Q: The starting design is an 83-residue minibinder: MIKKIERYEFNDPEPLDDPDDGELHVLEAVLYDEDGKEIDIVHILYNKKTKKYQLLGEYNGYDAIGVADSIEEAIEKIKKYYS

Its target is urease subunit gamma/beta from Pseudomonadota: MLLTPTELERLTLYTAAELSRKRRGKGLRLNFPEASALIADEILEGAREGRSVAELIGFGSTILNTDDVMPGVADLLPVLQVEGTFPDGTKLVTVHQPIRPGKLPLAVMPTPGEILSPNSDIQLNNGRPIATLRAINTGDRPVQIGSHYHFFEVNKALDFPRETAFGMHLDIPAGTAVRFEPGELREVQLVQFGGTGDIHGFSGLTNGNLHDPACKRAALERARAQHFKGA

Predicted structure:
């Protein structure tokens, strides 16, 4: 018997959630797609078990907390909406803030020597250059940086080897972010932008093509003139 | 080949990461081929200071695919890039 498109989507979600459960069971912190899949699958299974929408709304916020996920994942998932089949019809389950605070005061990067994903570099960069660097928030307010943001142009109070970040963005799932609390030091992995390389906007340091050496030189000069730390 | 574009406008866009950079996420364009398969999502960022739109394709770890002066020009550039 062939599966319908809806049945295929459900099995795809289940498969993603099972992988997420395996990784969580190994002590890995989940990224945004992993966390979303796990929570959604738990809600849909609860619906199939006959639990009410009201019960599942409360349940949905108890599945994962900030200790279970990578930094920034909780902040990028302010709401999760799941359409489920219940005994009395199809209904929408909407869970606000499904990832609640855990016990750890700060997001924890993997420790040196811990083999969290020996194959993490296999296809995450799709053959694009990557860089790893440490950045510290020297300002007095939190800084949150989305996955799409040209890292070279991030808040001037973040101190890191800024030239190394030229043409790069955070190597994290789309729609997620990394948050730097005041005084916080974090190690991040960056990956180069693809496409034509035409960048415009952000902090206005670049406004040009990432593959043009003159553009890079001018951007670095602007960053230094405007006192972007690490430039 | 693109057959259909669905547009999701953000009527009250928030600043991205720095409220002073003037950058707003104003639209997402979801692209479908002739079989109804989702090809990509293009994020359209508007900068209030320069009045230009930046186009970022999502599915390959962010592609910088162009800059436009209007939403209509942005859509034209999307169609060309994915043709």
């Amino acid at each position: 018997m062939l599966l319908t498109p809806t049945e295929l989507e459900r099995l795809t979600l289940y498969t993603a959630a099972e992988l997420s459960r395996k990784r969580r069971g190994k002590g890995l912190r989940l990224n945004f797609p992993e966390a979303s899949a796990l929570i959604a699958d738990e809600i849909l299974e609860g619906a199939r078990e006959g639990r009410s929408v009201a019960e599942l709304i409360g349940f949905g916020s108890t599945i994962l907390n900030t200790d279970d996920v990578m930094p920034g994942v909780a902040d990028l998932l302010p709401v999760l909406q799941v359409e489920g089949t219940f005994p009395d019809g199809t209904k929408l389950v909407t869970v606000h803030q499904p990832i609640r605070p855990g016990k750890l005061p700060l997001a924890v990067m993997p420790t040196p020597g811990e083999i969290l994903s020996p194959n993490s570099d296999i296809q995450l960069n799709n053959g694009r250059p990557i860089a790893t660097l440490r950045a510290i928030n020297t300002g007095d307010r939190p800084v949150q940086i989305g996955s799409h943001y040209h890292f070279f142009e991030v808040n001037k109070a973040l101190d890191f080897p800024r030239e190394t970040a030229f043409g790069m963005h955070l190597d994290i799932p789309a729609g997620t972010a990394v948050r730097f609390e005041p005084g916080e030091l974090r190690e991040v992995q960056l990956v180069q932008f693809g496409g034509t390389g035409d960048i415009h906007g952000f902090s206005g340091l670049t406004n040009g093509n990432l593959h043009d050496p003159a553009c890079k030189r001018a951007a670095l000069e602007r960053a230094r003139a405007q006192h972007f730390k690490g430039a | 080949m693109i057959k259909k574009i669905e547009r999701y406008e953000f009527n009250d866009p928030e600043p991205l990461d720095d409220p002073d950079d003037g950058e707003l996420h104003v639209l997402e364009a979801v692209l479908y081929d002739e079989d109804g398969k989702e090809i990509d999502i293009v994020h359209i960022l508007y900068n209030k200071k320069t009045k230009k739109y930046q186009l970022l394709g999502e599915y390959n770890g962010y592609d910088a695919i162009g800059v436009a002066d209007s939403i209509e020009e942005a859509i034209e550039k999307i169609k060309k890039y994915y043709s």

How does the binder sit?

A: All structures and binding outcomes here are computed predictions, not measurements. Binder residues Y62, D63 and A64 run along the target's G194 to G197 loop, with Y62 also against target H148 and F193. Binder E23, L45 and Q54 gather around target H200 to F202, while binder L16 and L56 touch target H148. Each mutant is made from the best design so far, the template, and compared with it.

Q: What does A64Y do to the binder?

A: It is predicted to diminish binding greatly. A64 hydrogen-bonds through its backbone to target G194, T196 and G197, and rests against I199. The mutant cannot be placed reliably, perhaps because this arrangement leaves no room for a ring.

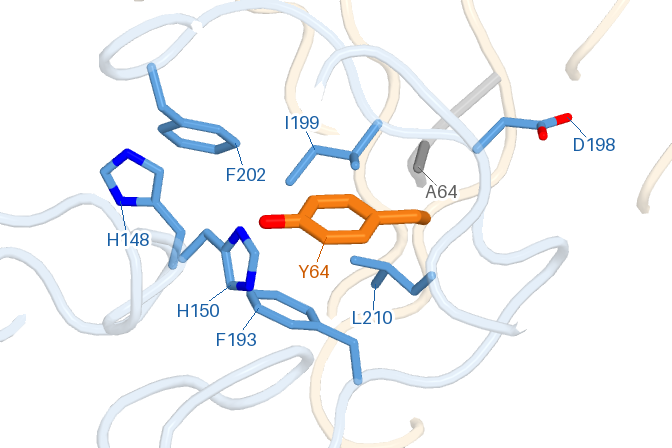
A64Y near target F193 and I199, with the old side chain gray, the new one orange and target residues blue. Throughout, dashed lines are the polar contacts of just the one model drawn; only those that persist from model to model count as bonds in the text.

Q: What about E23F?

A: Predicted binding is much weaker. On strand 2, E23 hydrogen-bonds to the backbone of target F202. Phenylalanine lies against G201 and F202, but its side chain cannot make that bond, and the binder shifts.

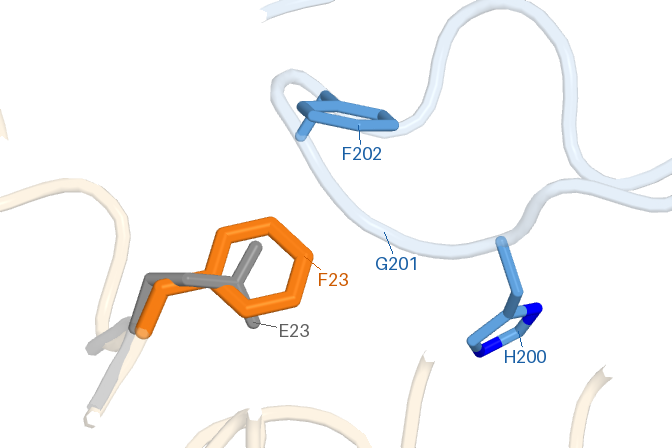
E23F beside target G201 and F202, with the old binder laid onto the new pose.

Q: And E23I?

A: This too is predicted to diminish binding sharply. Isoleucine touches target F202 without the hydrogen bond, and binder D21 and N47 lose contacts with that loop. Both substitutions suggest that position 23 needs a polar group.

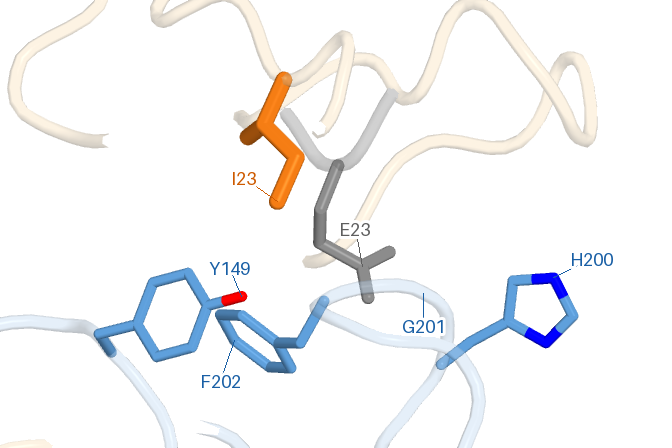
E23I among target Y149, G201 and F202.

Q: How does L45F fare?

A: It is predicted to boost binding, and joins the template. This strand 3 position moves from target F202 to H148, where an aromatic ring plausibly suits the flat histidine. As the binder shifts, its E23 also trades a hydrogen bond with F202 for one with H148.

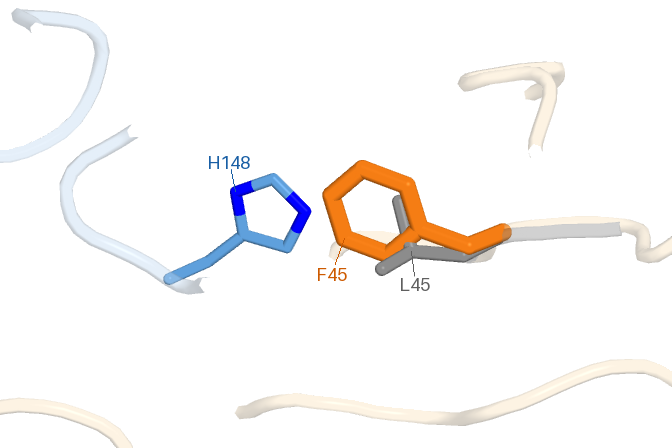
L45F beside target H148, with the old binder laid onto the new pose.

Q: What happens with L56H?

A: Predicted binding becomes far weaker. Histidine on strand 4 keeps leucine's contact with target H148 and reaches F193, but binder Y62 loses its contact with F193 and its backbone bonds to target R128 and G194. The new ring may be displacing Y62.

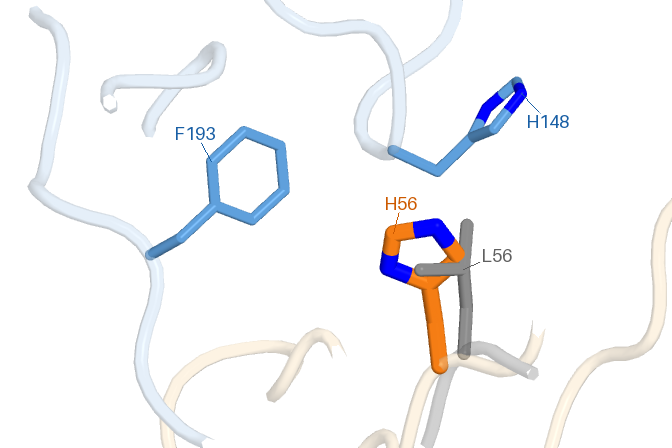
L56H with target H148 and F193.

Q: What of E9D+A64Y?

A: Predicted binding is stronger, so both substitutions enter the template. The binder takes a different pose, with Y64 lying against target D198 and H200 in place of alanine's backbone bonds. Position 9, on strand 1, has no lasting target contact either way. Since A64Y fares badly in the starting design, tyrosine seems to depend on F45, D9 or both.

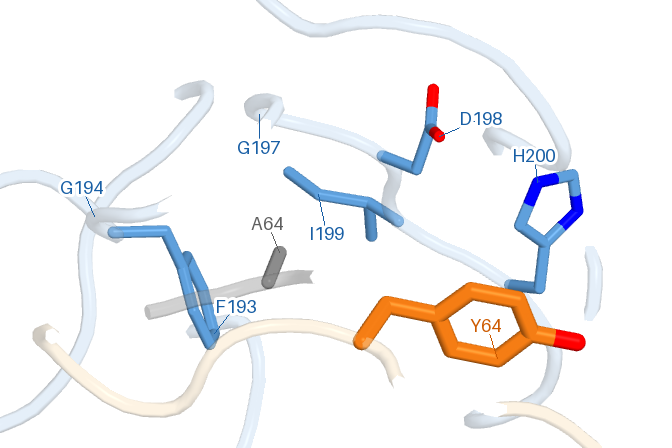
A64Y near target G197, D198 and H200.

Q: What does E23I do on this template?

A: It is predicted to diminish binding greatly. E23 now hydrogen-bonds to target H148 and leans on Y149. Isoleucine only grazes Y149, and the binder loop around D17 rearranges its contacts. Again, the polar tip appears to matter.

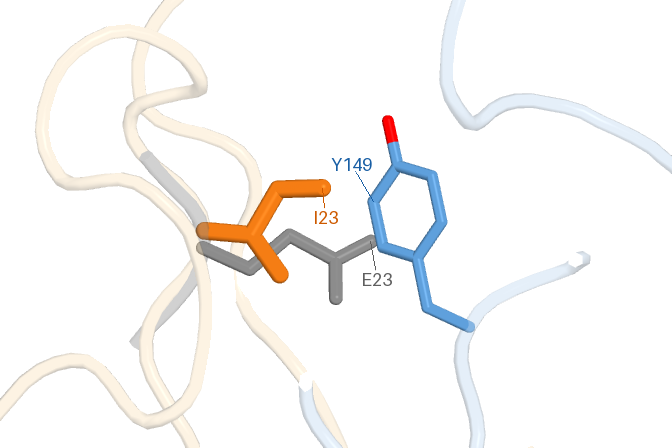
E23I beside target Y149, with the old binder laid onto the new pose.

Q: And H43N?

A: Much weaker binding is predicted. H43, on strand 3, rests against target A174, which the smaller asparagine may fail to cover. With no dependable pose for the mutant, that remains a guess.

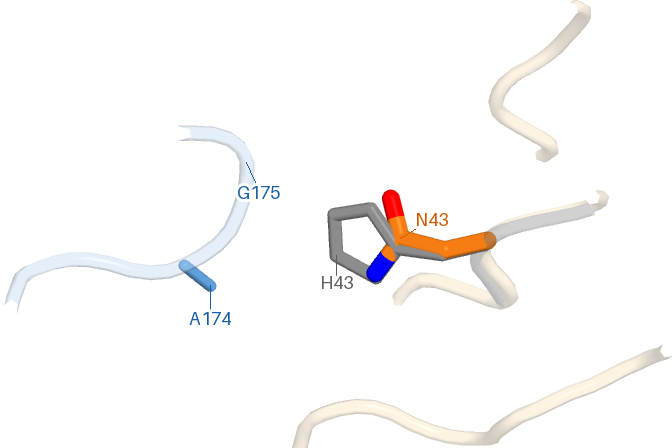
H43N near target A174 and G175, laid onto the earlier design's pose.

Q: How about F45A+Y64L?

A: The pair is predicted to diminish binding steeply. Alanine hardly reaches target H148, while leucine keeps tyrosine's partners, D198 and H200, and the binder shifts. That points toward the missing ring at 45, though this mutant cannot separate the two effects.

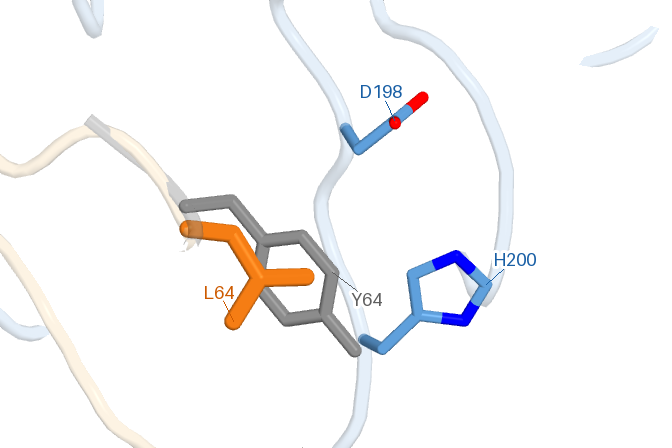
Y64L beside target D198 and H200, with the old binder laid onto the new pose.

Q: What comes of D17E+Y64Q?

A: Predicted binding is weaker. The longer glutamate at loop position 17 keeps most of aspartate's contacts but loses the hydrogen bond to target Y149. Q64 gains a bond to the backbone of target H200 and gives up D198. Either loss could be responsible.

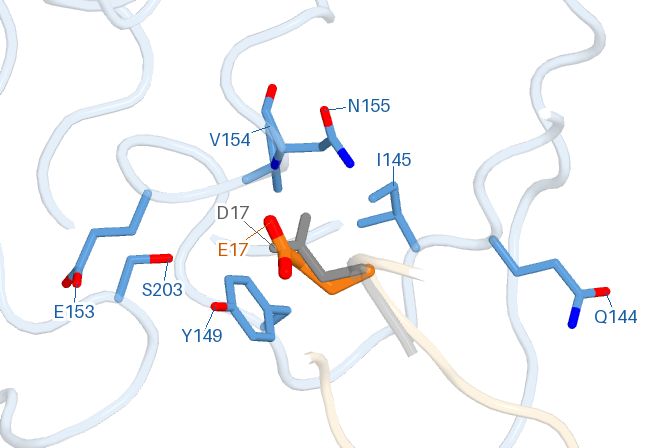
D17E among target Q144, Y149, V154 and N155.

Q: And H25Q+F45L?

A: Binding is predicted to be far weaker. Position 25, on strand 2, loses a faint contact with target G175. Leucine still meets target H148, but the binder shifts and its D17 lets go of target Q144 and I145. Leucine may set the pose less well than a ring, although H25Q could contribute.

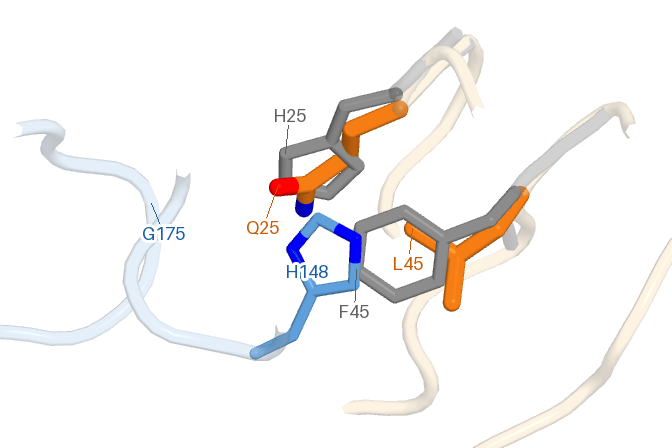
H25Q+F45L near target H148 and G175, with the old binder laid onto the new pose.

Q: What does F45A+Y62G do?

A: It is predicted to diminish binding severely. In the template, Y62 on strand 5 nestles among target S147, H148, H169, A174 and F193, hydrogen-bonding to S147 and the G175 backbone. The mutant strips two rings from around H148, which may be why no reliable pose emerges.

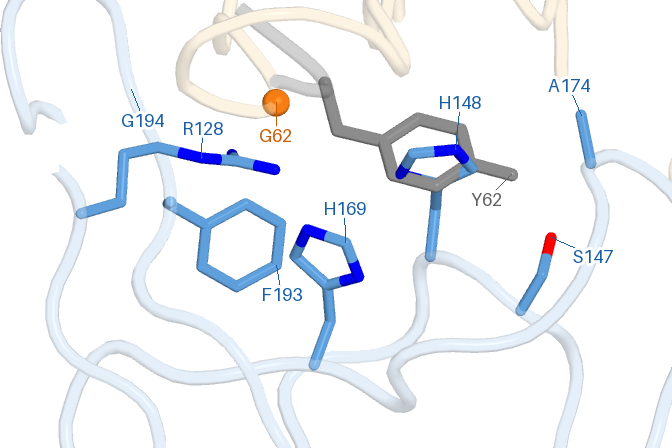
Y62G among target S147, H148, H169, A174 and F193.

Q: What about L16D+F45A?

A: Predicted binding is much weaker. Loop residue L16 covers target Q144 and G146, whereas aspartate finds no steady partner, possibly because its charge favors water. A45 only brushes target H148, and binder D17 loses its bonds to target Q144 and Y149. Each substitution's share is unclear.

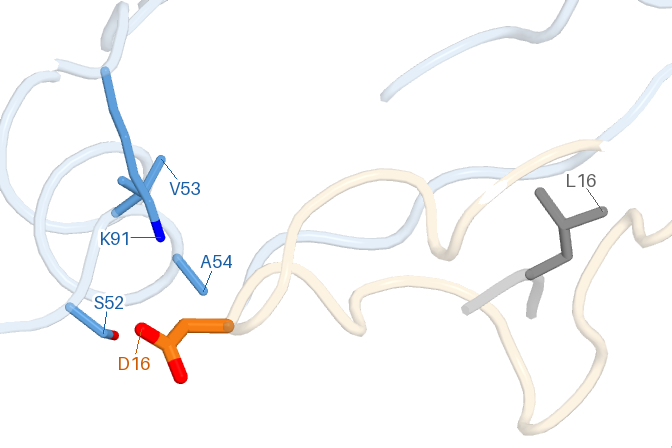
L16D with target S52, V53, A54 and K91, the old binder laid onto the new pose.

Q: And F45A alone?

A: By itself it is predicted to diminish binding greatly. Without the ring against target H148, the binder has no trustworthy placement. This substitution could therefore account for the losses in the pairs containing it, which say little about their other halves.

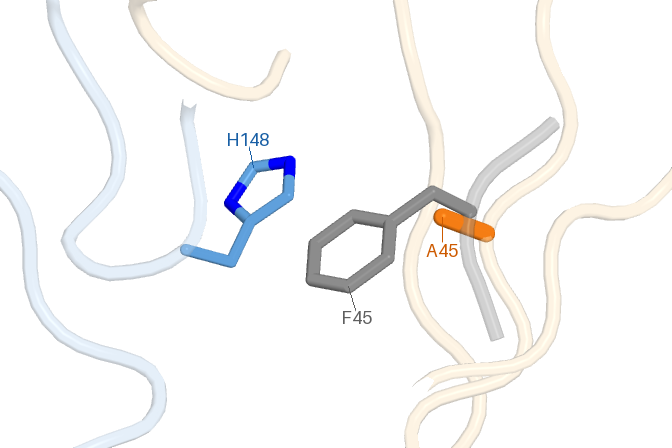
F45A beside target H148, laid onto the earlier design's pose.

Q: How does E14N+H25N fare?

A: Far weaker binding is predicted. Loop residue E14 forms a salt bridge with target R179, while neutral asparagine merely skims Q144. Position 25 loses its light touch on target G175, and binder L16 and D17 lose contacts with target Q144. The lost charge may matter, but neither substitution is isolated.

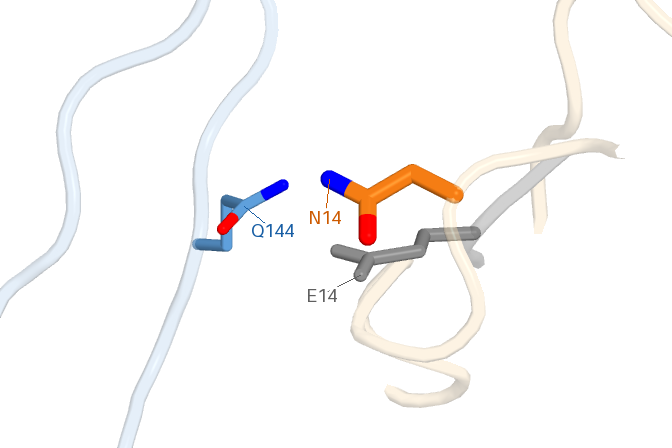
E14N near target Q144, with the old binder laid onto the new pose.

Q: What happens with E28L+D63E?

A: Predicted binding is essentially unchanged, and the template stays. Position 28, on strand 2, gives up a marginal contact with target G175. E63 still touches target G195 but lacks aspartate's bond to the T196 backbone. Binder N47 gains one to the backbone of target F202, perhaps compensating.

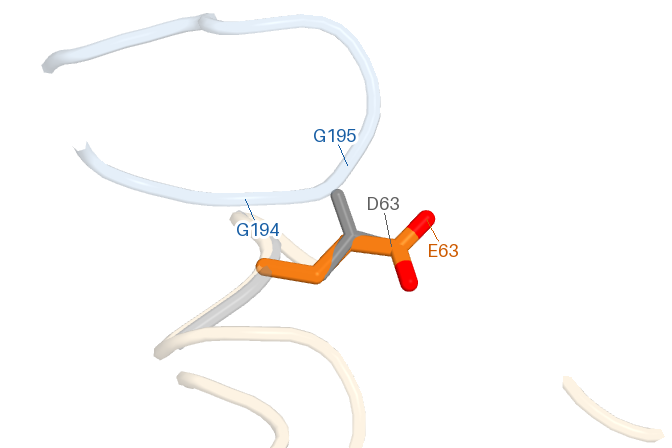
D63E beside target G194 and G195, with the old binder laid onto the new pose.

Q: And L27A+K49R?

A: The pair is predicted to boost binding and is carried forward. Loop residue K49 has no stable target contact, whereas arginine hydrogen-bonds to target Y149 and the F202 backbone and lies against S203. Binder N47 also bonds to that backbone, while H43 leaves target A174. Arginine's branched hydrogen-bonding tip is a likely explanation, but L27A, on strand 2 and without steady target contacts, could help indirectly.

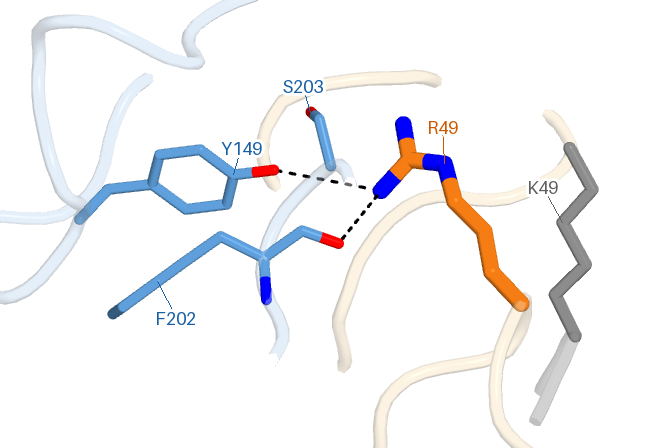
K49R with target Y149, F202 and S203, the old binder laid onto the new pose.

Q: What does F45A+Y62I do?

A: Predicted binding is far weaker. Both rings on target H148 are gone, isoleucine cannot supply tyrosine's side-chain hydrogen bonds, and the pose is uncertain. Given the effect of F45A alone, the cost of Y62I is unknown.

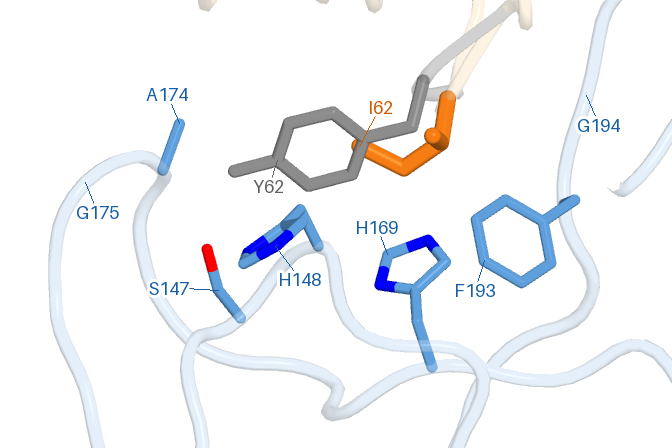
Y62I among target S147, H148, G175 and F193, laid onto the earlier design's pose.

Q: Which design is best overall?

A: The one carrying E9D+L27A+L45F+K49R+A64Y, whose predicted binding is far stronger than the starting design's and whose interface is modelled with confidence: MIKKIERYDFNDPEPLDDPDDGELHVAEAVLYDEDGKEIDIVHIFYNKRTKKYQLLGEYNGYDYIGVADSIEEAIEKIKKYYS

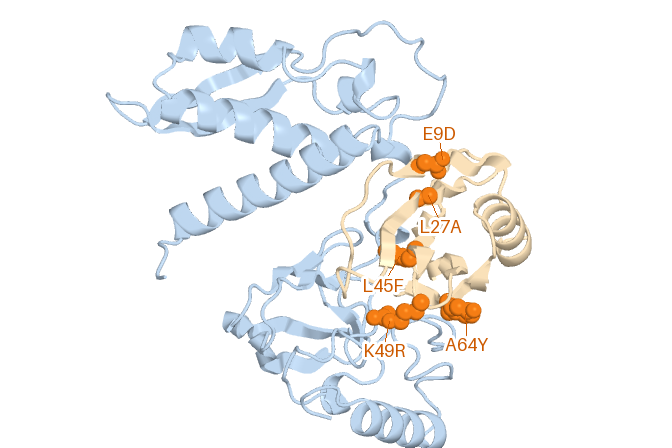
The final complex, with the target pale blue, the binder pale orange and side chains that differ from the start as orange spheres.

Q: What does this target want from a binder?

A: The predictions favor surrounding target H148. The clearest preferences are an aromatic ring at binder position 45 and a hydrogen-bonding glutamate at 23, with leucine at 56 alongside. Y62 fills the neighboring pocket, though it is never changed alone, and histidine is preferred to asparagine at 43.

Around that center, the favored design has L16 and D17 against target Q144, D17 and R49 bonding to target Y149, and Y64 on target D198 and H200. These preferences come from paired substitutions and are less certain, and Y64 depends on the rest of the binder. The predictions argue against shrinking position 45, making 23 hydrophobic or putting histidine at 56.